Design review: a minibinder against a Kocuria carniphila response regulator

The starting design is an 88-residue helical minibinder that sits mainly along the N-terminal helix of its target, a response regulator transcription factor from Kocuria carniphila (possibly one domain of it).

Target: MHAQTHDLTIIGNVFQRLQAVRRSAGVPELTPREFDVLERLRQGLMNREIAEIFHITENTVEYHMKNLLQKLGARNRLEVIERASSLGI

Starting design: SVSYEELKRKIRELIELFRQAEKTGILSLSLEGRIRKELVEALVRILTDPKLYREFVRDQGATPEQIAELRKKVEEQARYYRRYRRSQ

Backbone model:
């Protein structure tokens, strides 16, 4: 009999398999920074304000915004928010 | 308040639900989302409450490395559930 540590291993495996389901359904995978930017977009923050919060440049925020637009198939920040919501992000 | 044993039972029920869904081929995106959400909720409760955390570590025989990996995975999964990230 193995120790009870196999719950931890099973949990990790389940998460990997669940992520595979989202991937095969075409739900985009956002980076940690893209999630952070998305959260601030939902709060109504401007790019300058987001840059100040994360101590990065506005150009860097625009880079993450461009990636969000591409990954979510959105044309503007409002559509980013709407598409993310519809995908459960 | 919720006991560790209650959370452990919930986690095991979610794992079993996942296994049955995989076996039958009925693992939809909505079922995936539900399992993920509830599993993240239970683990966040365990990892953020000092009493539950100590019980979990003792019960699982978890090493610091295993806990660090679990925290990383839970954080990654929680990014899909904005409400839970804010409630921590």
């Amino acid at each position: 009999m193995h120790a009870q540590t196999h719950d931890l291993t099973i949990i990790g495996n389940v998460f990997q398999r669940l992520q595979a389901v989202r991937r095969s359904a075409g739900v985009p995978e956002l980076t940690p920074r893209e999630f952070d930017v998305l959260e601030r977009l939902r709060q109504g923050l401007m790019n300058r304000e987001i840059a100040e919060i994360f101590h990065i440049t506005e150009n860097t925020v625009e880079y993450h915004m461009k990636n969000l637009l591409q990954k979510l198939g959105a044309r503007n920040r409002l559509e980013v928010i709407e598409r993310a919501s519809s995908l459960g992000i | 308040s919720v006991s560790y044993e209650e959370l452990k039972r919930k986690i095991r029920e979610l794992i079993e639900l996942f296994r049955q869904a995989e076996k039958t081929g009925i693992l939809s995106l909505s079922l995936e989302g539900r399992i993920r959400k509830e599993l993240v909720e239970a683990l966040v409760r365990i990892l953020t409450d000092p009493k539950l955390y100590r019980e979990f570590v003792r019960d699982q025989g978890a090493t610091p490395e295993q806990i660090a990996e679990l925290r990383k995975k839970v954080e990654e999964q929680a990014r899909y559930y904005r409400r839970y990230r804010r409630s921590q």

Binder helices 1 and 2 cover a hydrophobic stripe formed by target Ile10, Ile11, Val14, Phe15, Leu18 and Val21, with flanking salt bridges to target Asp7, Arg17 and Arg22. Helix 3 meets target Leu8, and helix 4 reaches across to target Pro32 and Phe35. All structures and outcomes here come from computing and comparing predicted interfaces, with nothing measured. Each candidate is built on the current lead, initially the starting design, and residues belong to the binder unless labelled as the target's.

1. K8R+R36N+R58E+K73Q. Arg36 hydrogen-bonds to target Leu18 and Gln19 but lies near the like charge of target Arg22. Lys8 grazes target Asp7, Lys73 rests on target Gly12, and Arg58 has no lasting contact. Predicted affinity increases, and this becomes the current lead. Asn36 only skims the surface, Gln73 meets target Phe15, and Gln77 gains a hydrogen bond to target Arg22. Relief of charge repulsion is a plausible cause, though no mutation is isolated.

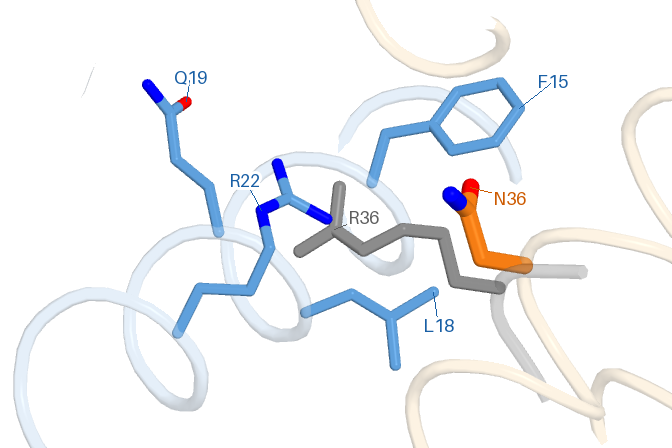
R36N beside target Phe15, Leu18, Gln19 and Arg22, with the old side chain gray, the new one orange and target residues blue. Throughout, dashed lines are the polar contacts of just the one model drawn; the text goes by what most predictions agree on, which may be fewer bonds.

2. N36E+Q66N+R82S+R83G. Asn36 lies loosely by target Leu18 and Arg22, while Gln66, Arg82 and Arg83 touch target Leu8, Arg42 and Gly88, respectively. Predicted binding is weaker, and the set is dropped. Glu36 forms a salt bridge with target Arg22 and Asn66 keeps its contact, but positions 82 and 83 disengage. The losses on helix 5 may outweigh the new charge pair.

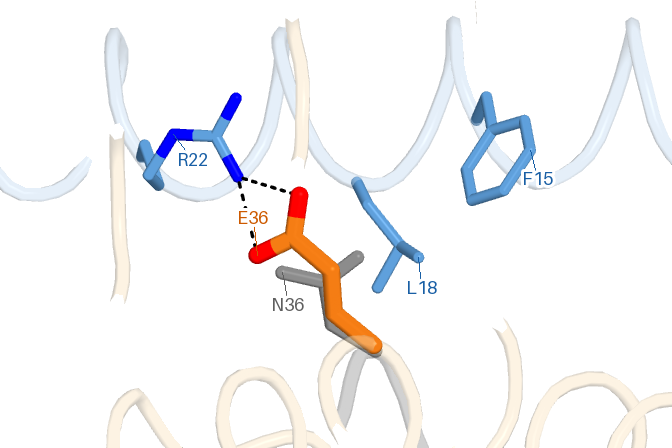
N36E with target Phe15, Leu18 and Arg22.

3. Q66Y+R82D. Gln66 leans on target Leu8, and Arg82 on target Arg42. The pair is computed to be unfavorable. Tyr66 only brushes target Leu8 and Thr9, and Asp82 finds no partner despite the positive charge nearby. Either loosened contact could be responsible.

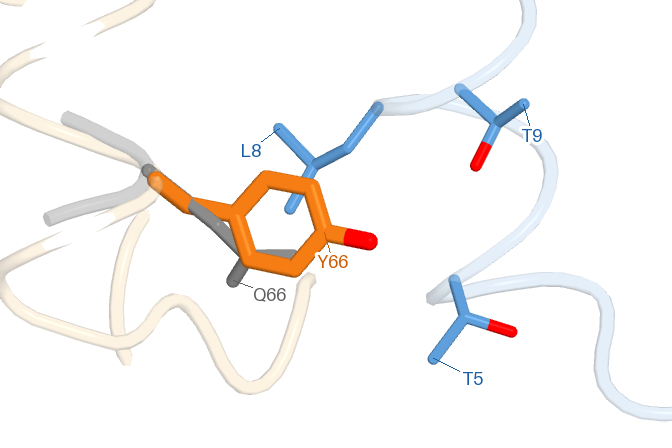
Q66Y with target Thr5, Leu8 and Thr9.

4. E32Q+D59Y+Q73R+Q77M. Glu32 lies against target Leu18 and Val21 and pairs with target Arg22, to which Gln77 hydrogen-bonds. Gln73 and Gln77 touch target Phe15, and Asp59 grazes target Gln4. Predicted affinity decreases. The binder shifts, both polar links to target Arg22 vanish, and Leu27 and Arg79 lose hydrophobic contacts. Methionine cannot replace the amide's hydrogen bond, which may contribute, but the rearrangement prevents assigning a single cause.

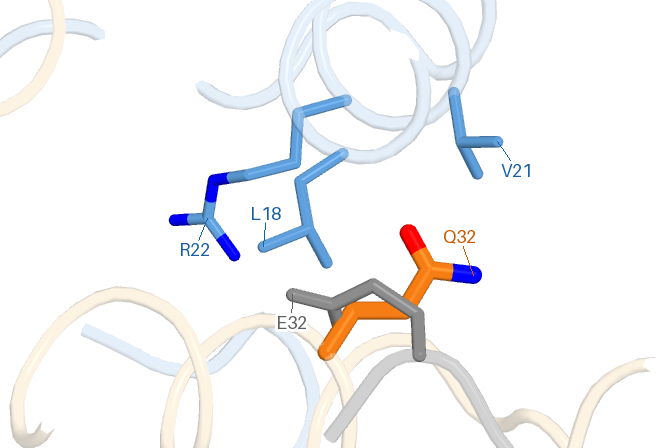
E32Q with target Leu18, Val21 and Arg22.

5. R83Q. Arg83 sits against target Gly88, and their backbones share a hydrogen bond. Predicted affinity is essentially unchanged, so arginine stays. Gln83 touches target Ile89 instead, apparently an even trade at the edge of the interface.

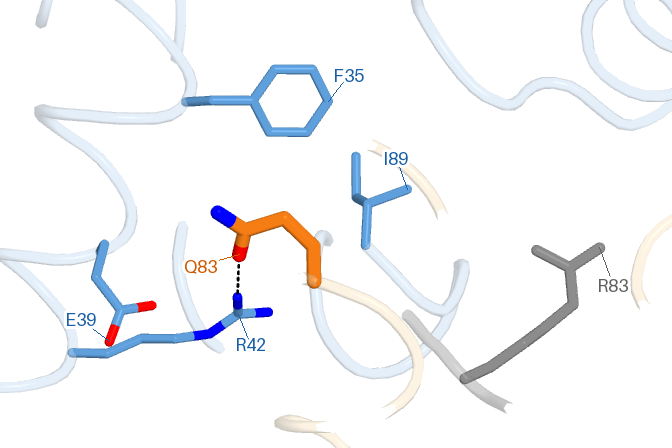
R83Q, with the old binder overlaid on the new pose, near target Phe35, Glu39, Arg42 and Ile89.

6. I15M. Ile15 contacts target Ile10 and Val14. Predicted binding is about as strong as before, and isoleucine is retained. Met15 reaches target Asp7, Ile10 and Ile11, suggesting that a flexible hydrophobic chain can cover this patch differently without covering it better.

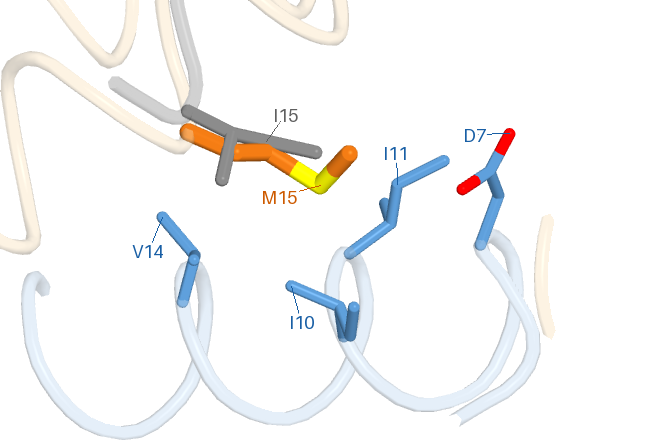
I15M with target Asp7, Ile10, Ile11 and Val14.

7. E22D. Glu22 forms a salt bridge with target Arg17. The mutation is computed to be neutral and is not kept. Asp22 preserves the bridge, so the charge probably matters more than the chain length.

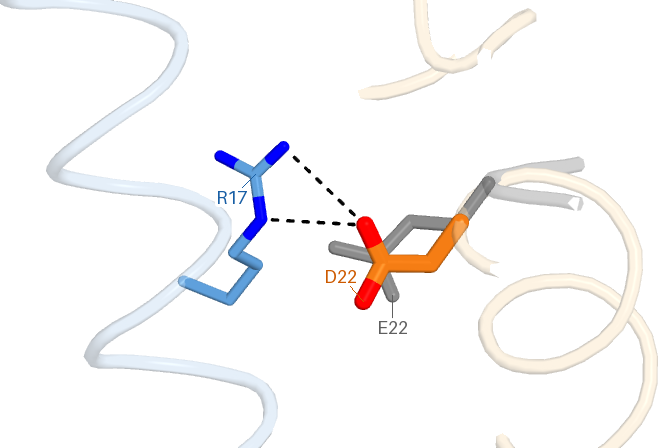
E22D with target Arg17.

8. S28D+G33Q. Ser28, in a loop, grazes target Val21, and Gly33 in helix 2 makes no stable contact. Predicted binding is stronger, and both mutations enter the current lead. Asp28 remains peripheral, while Gln33 hydrogen-bonds to the backbone of target Leu87. That link to the target's C-terminal end may explain the gain, as may replacing a glycine within a helix, though Asp28 could also contribute.

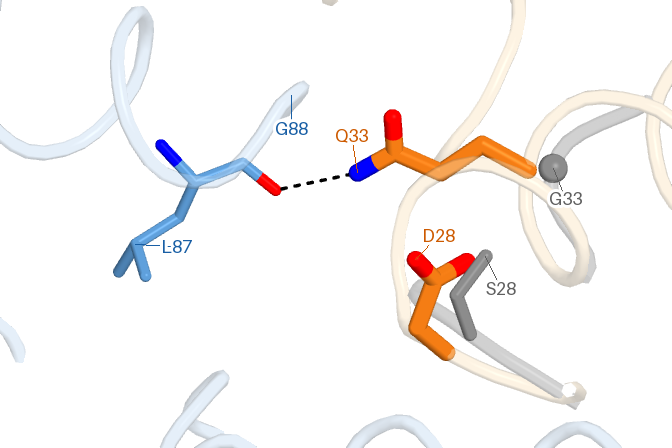
G33Q and S28D with target Leu87 and Gly88.

9. L29F. Leu29 nestles among target Arg22, Ala25 and Val27. Predicted affinity is lower. Phe29 keeps those neighbors, but Gln33 loses its hydrogen bond and Glu32 no longer presses against target Arg22. The ring seems too bulky to fit without disturbing adjacent residues.

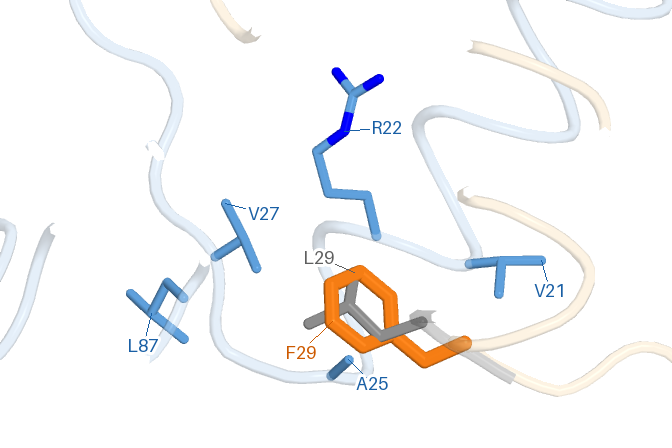
L29F with target Val21, Arg22, Ala25, Val27 and Leu87.

10. Y84Q. Tyr84, in helix 5, has no persistent contact with the target. The mutation is computed to be unfavorable. Gln84 has none either, and the contacts do not explain the result.

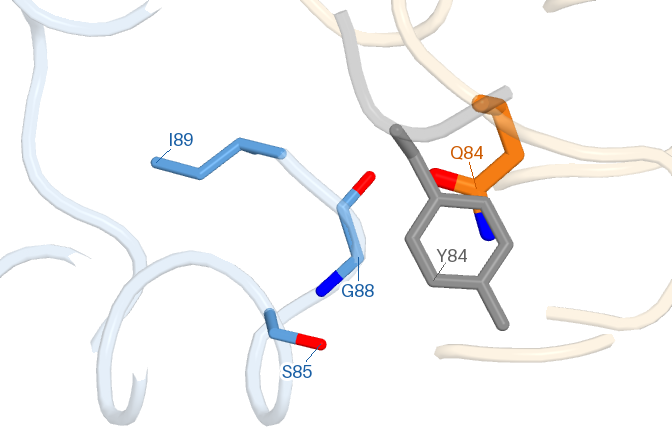
Y84Q with target Ser85, Gly88 and Ile89.

11. E5A+Q33H+K37R+Q77N. Gln33 bonds to the backbone of target Leu87, and Gln77 touches target Phe15 while bonding to target Arg22. Glu5 and Lys37 have no regular target partners. Predicted affinity is higher, and all four are carried forward. His33 and Asn77 preserve those interactions, Leu29 now reaches target Leu87, and Gln73 engages target Gly12 and Phe15. The more compact polar side chains may let the surfaces settle closer, but the credit belongs to the set.

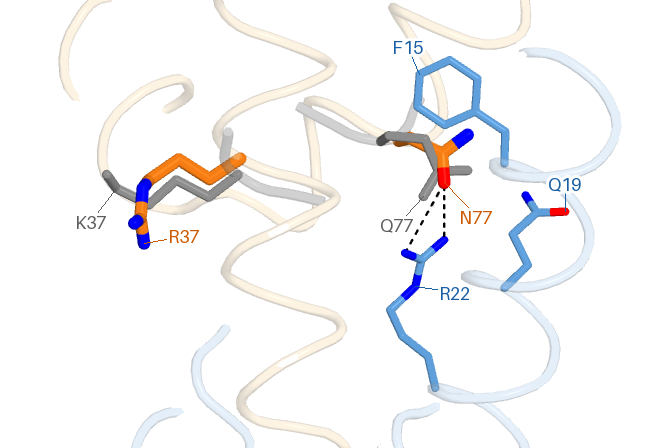
Q77N and K37R with target Phe15, Gln19 and Arg22.

12. R12Y+L27V+N36V+R79E. Arg12 pairs with target Asp7, Leu27 touches target Val21, Asn36 skims target Leu18 and its neighbors, and Arg79 lies across target Pro32 and Phe35. Predicted affinity decreases sharply. Both valines make hydrophobic contacts, but Tyr12 and Glu79 disengage, and Asn77 loses its bond to target Arg22. Giving up several separate anchors at once probably accounts for the size of the drop.

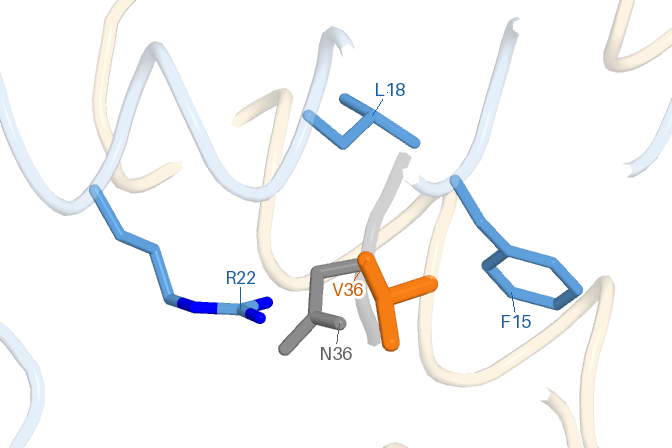
N36V with target Phe15, Leu18 and Arg22.

13. F18H. Phe18 covers target Val14, Arg17 and Leu18. Predicted binding holds steady, and phenylalanine stays. His18 keeps the first two contacts, so a smaller, more polar ring appears sufficient.

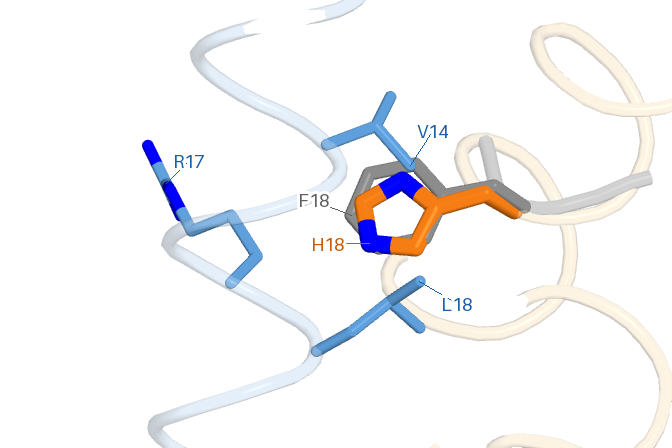
F18H with target Val14, Arg17 and Leu18.

14. Y80F. Tyr80 sits among target Arg22, Val27 and Phe35 and hydrogen-bonds to the backbone of target Leu30. Predicted binding is weaker. Phe80 keeps the ring contacts and adds target Ile89, but cannot form the bond. The hydroxyl probably suits the exposed backbone of this target loop.

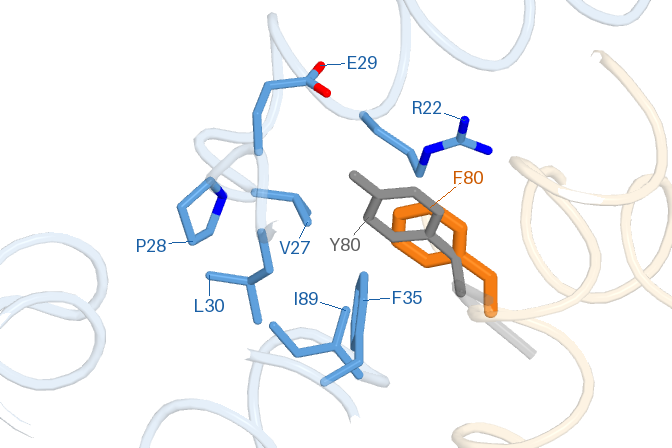
Y80F with target Arg22, Val27, Leu30, Phe35 and Ile89.

15. E32A. Glu32 lies on target Leu18, Val21 and Arg22, forming a salt bridge with the last. The mutation is computed to be favorable and joins the current lead. Ala32 touches only target Val21, and Tyr80 loses its backbone bond, so contacts alone do not explain the gain. Holding a carboxylate against a hydrophobic surface may cost more than the bridge returns. Candidate 4 also removes this charge, but keeps a bulky polar group and changes three other positions.

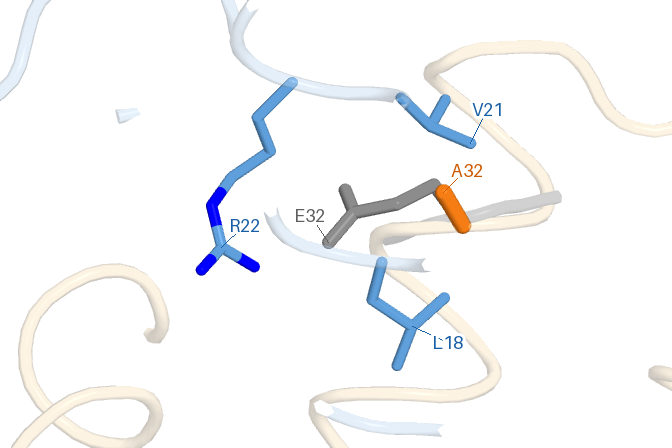
E32A with target Leu18, Val21 and Arg22.

16. Q66E. Gln66 rests against target Leu8. Predicted affinity hardly moves, leaving the current lead in place. Glu66 makes the same contact, which likely depends on the carbon chain the two residues share.

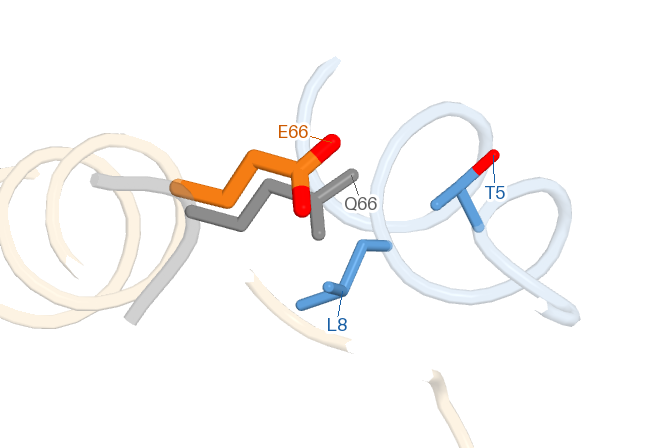
Q66E with target Thr5 and Leu8.

17. L27E+L39F. Leu27 touches target Val21, and Leu39 touches target Phe15. Together the mutations lower predicted affinity. Phe39 spreads over target Ile11, Val14 and Phe15, while Glu27 leaves the surface. Losing the hydrophobic contact at 27 or crowding at 39 could be the cause.

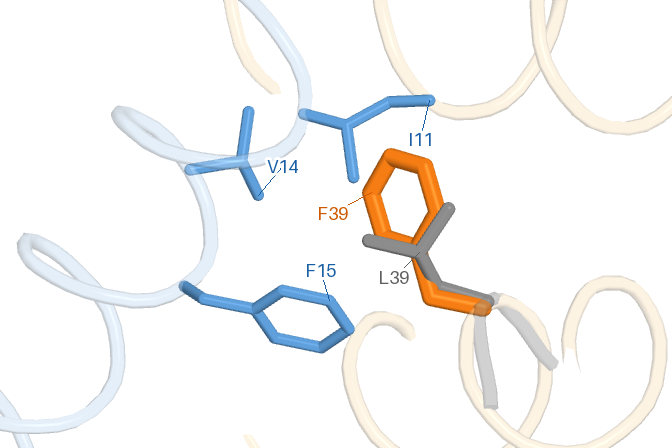
L39F with target Ile11, Val14 and Phe15.

18. I15L+Q73D+E76D+R82L. Ile15 touches target Ile10, Gln73 meets target Phe15, and Glu76 grazes target Gln19. Arg82 lies against target Arg42 and pairs with target Glu39. Predicted binding is much weaker. Leu15 broadens its contacts and Asp73 stays on target Phe15, but Asp76 and Leu82 make none, and Val74, Tyr80 and Arg85 each lose some packing. The broken salt bridge is a likely contributor, though it is not tested alone.

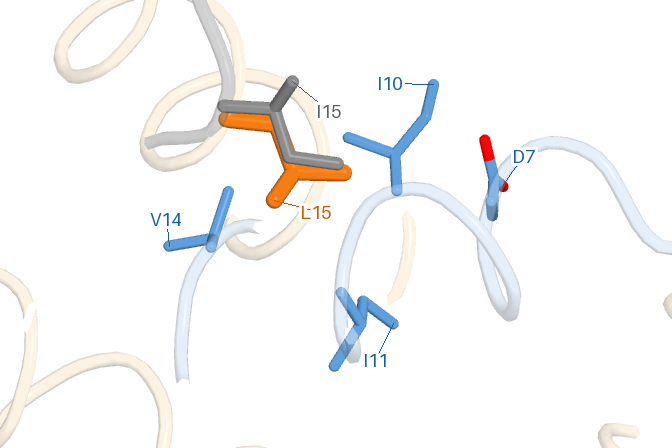
I15L with target Asp7, Ile10, Ile11 and Val14.

The best design is candidate 15, which carries E5A+K8R+S28D+E32A+G33H+R36N+K37R+R58E+K73Q+Q77N. Its predicted affinity is far higher than that of the starting design, and its interface is modelled with confidence.

Final design: SVSYAELRRKIRELIELFRQAEKTGILDLSLAHRINRELVEALVRILTDPKLYREFVEDQGATPEQIAELRKQVEENARYYRRYRRSQ

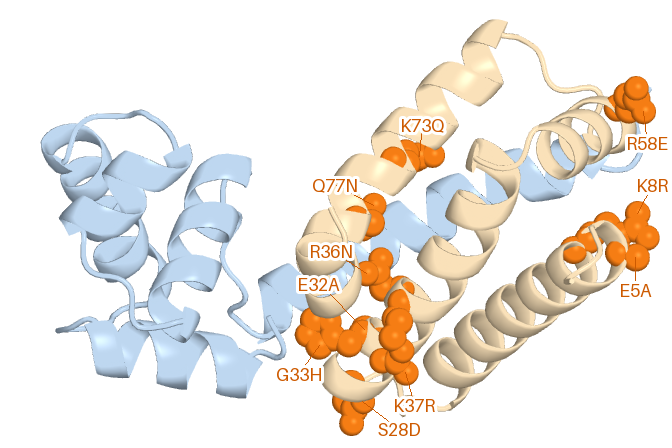
The final complex, with the target pale blue, the binder pale orange and side chains that differ from the start as orange spheres.

The predictions favor hydrophobic cover along the target's first helix, supplied by Ile11, Ile15, Phe18, Leu27, Ile35, Leu39, Val40, Leu43 and Phe56. Methionine at 15 and histidine at 18 are tolerated. Around target Arg22, single mutations support alanine over glutamate at 32, leucine over phenylalanine at 29, and tyrosine over phenylalanine at 80, even though Tyr80's hydrogen bond is absent from the final model. Combined mutations suggest small neutral amides at 36 and 77, and a hydrogen-bonding side chain at 33 to reach the backbone of target Leu87.

At the rim, the favored designs keep Arg12 opposite target Asp7, an acid at 22 opposite target Arg17, Arg79 over target Pro32 and Phe35, and helix 5 arginines near target Glu39. Every candidate that replaces Arg82 has lower predicted affinity, although always alongside other mutations. The predictions argue against added bulk at 29, against replacing Tyr84 with glutamine despite its lack of contacts, and more tentatively against a charge at 27 or 36. They give no reason to preserve a salt bridge to target Arg22 for its own sake.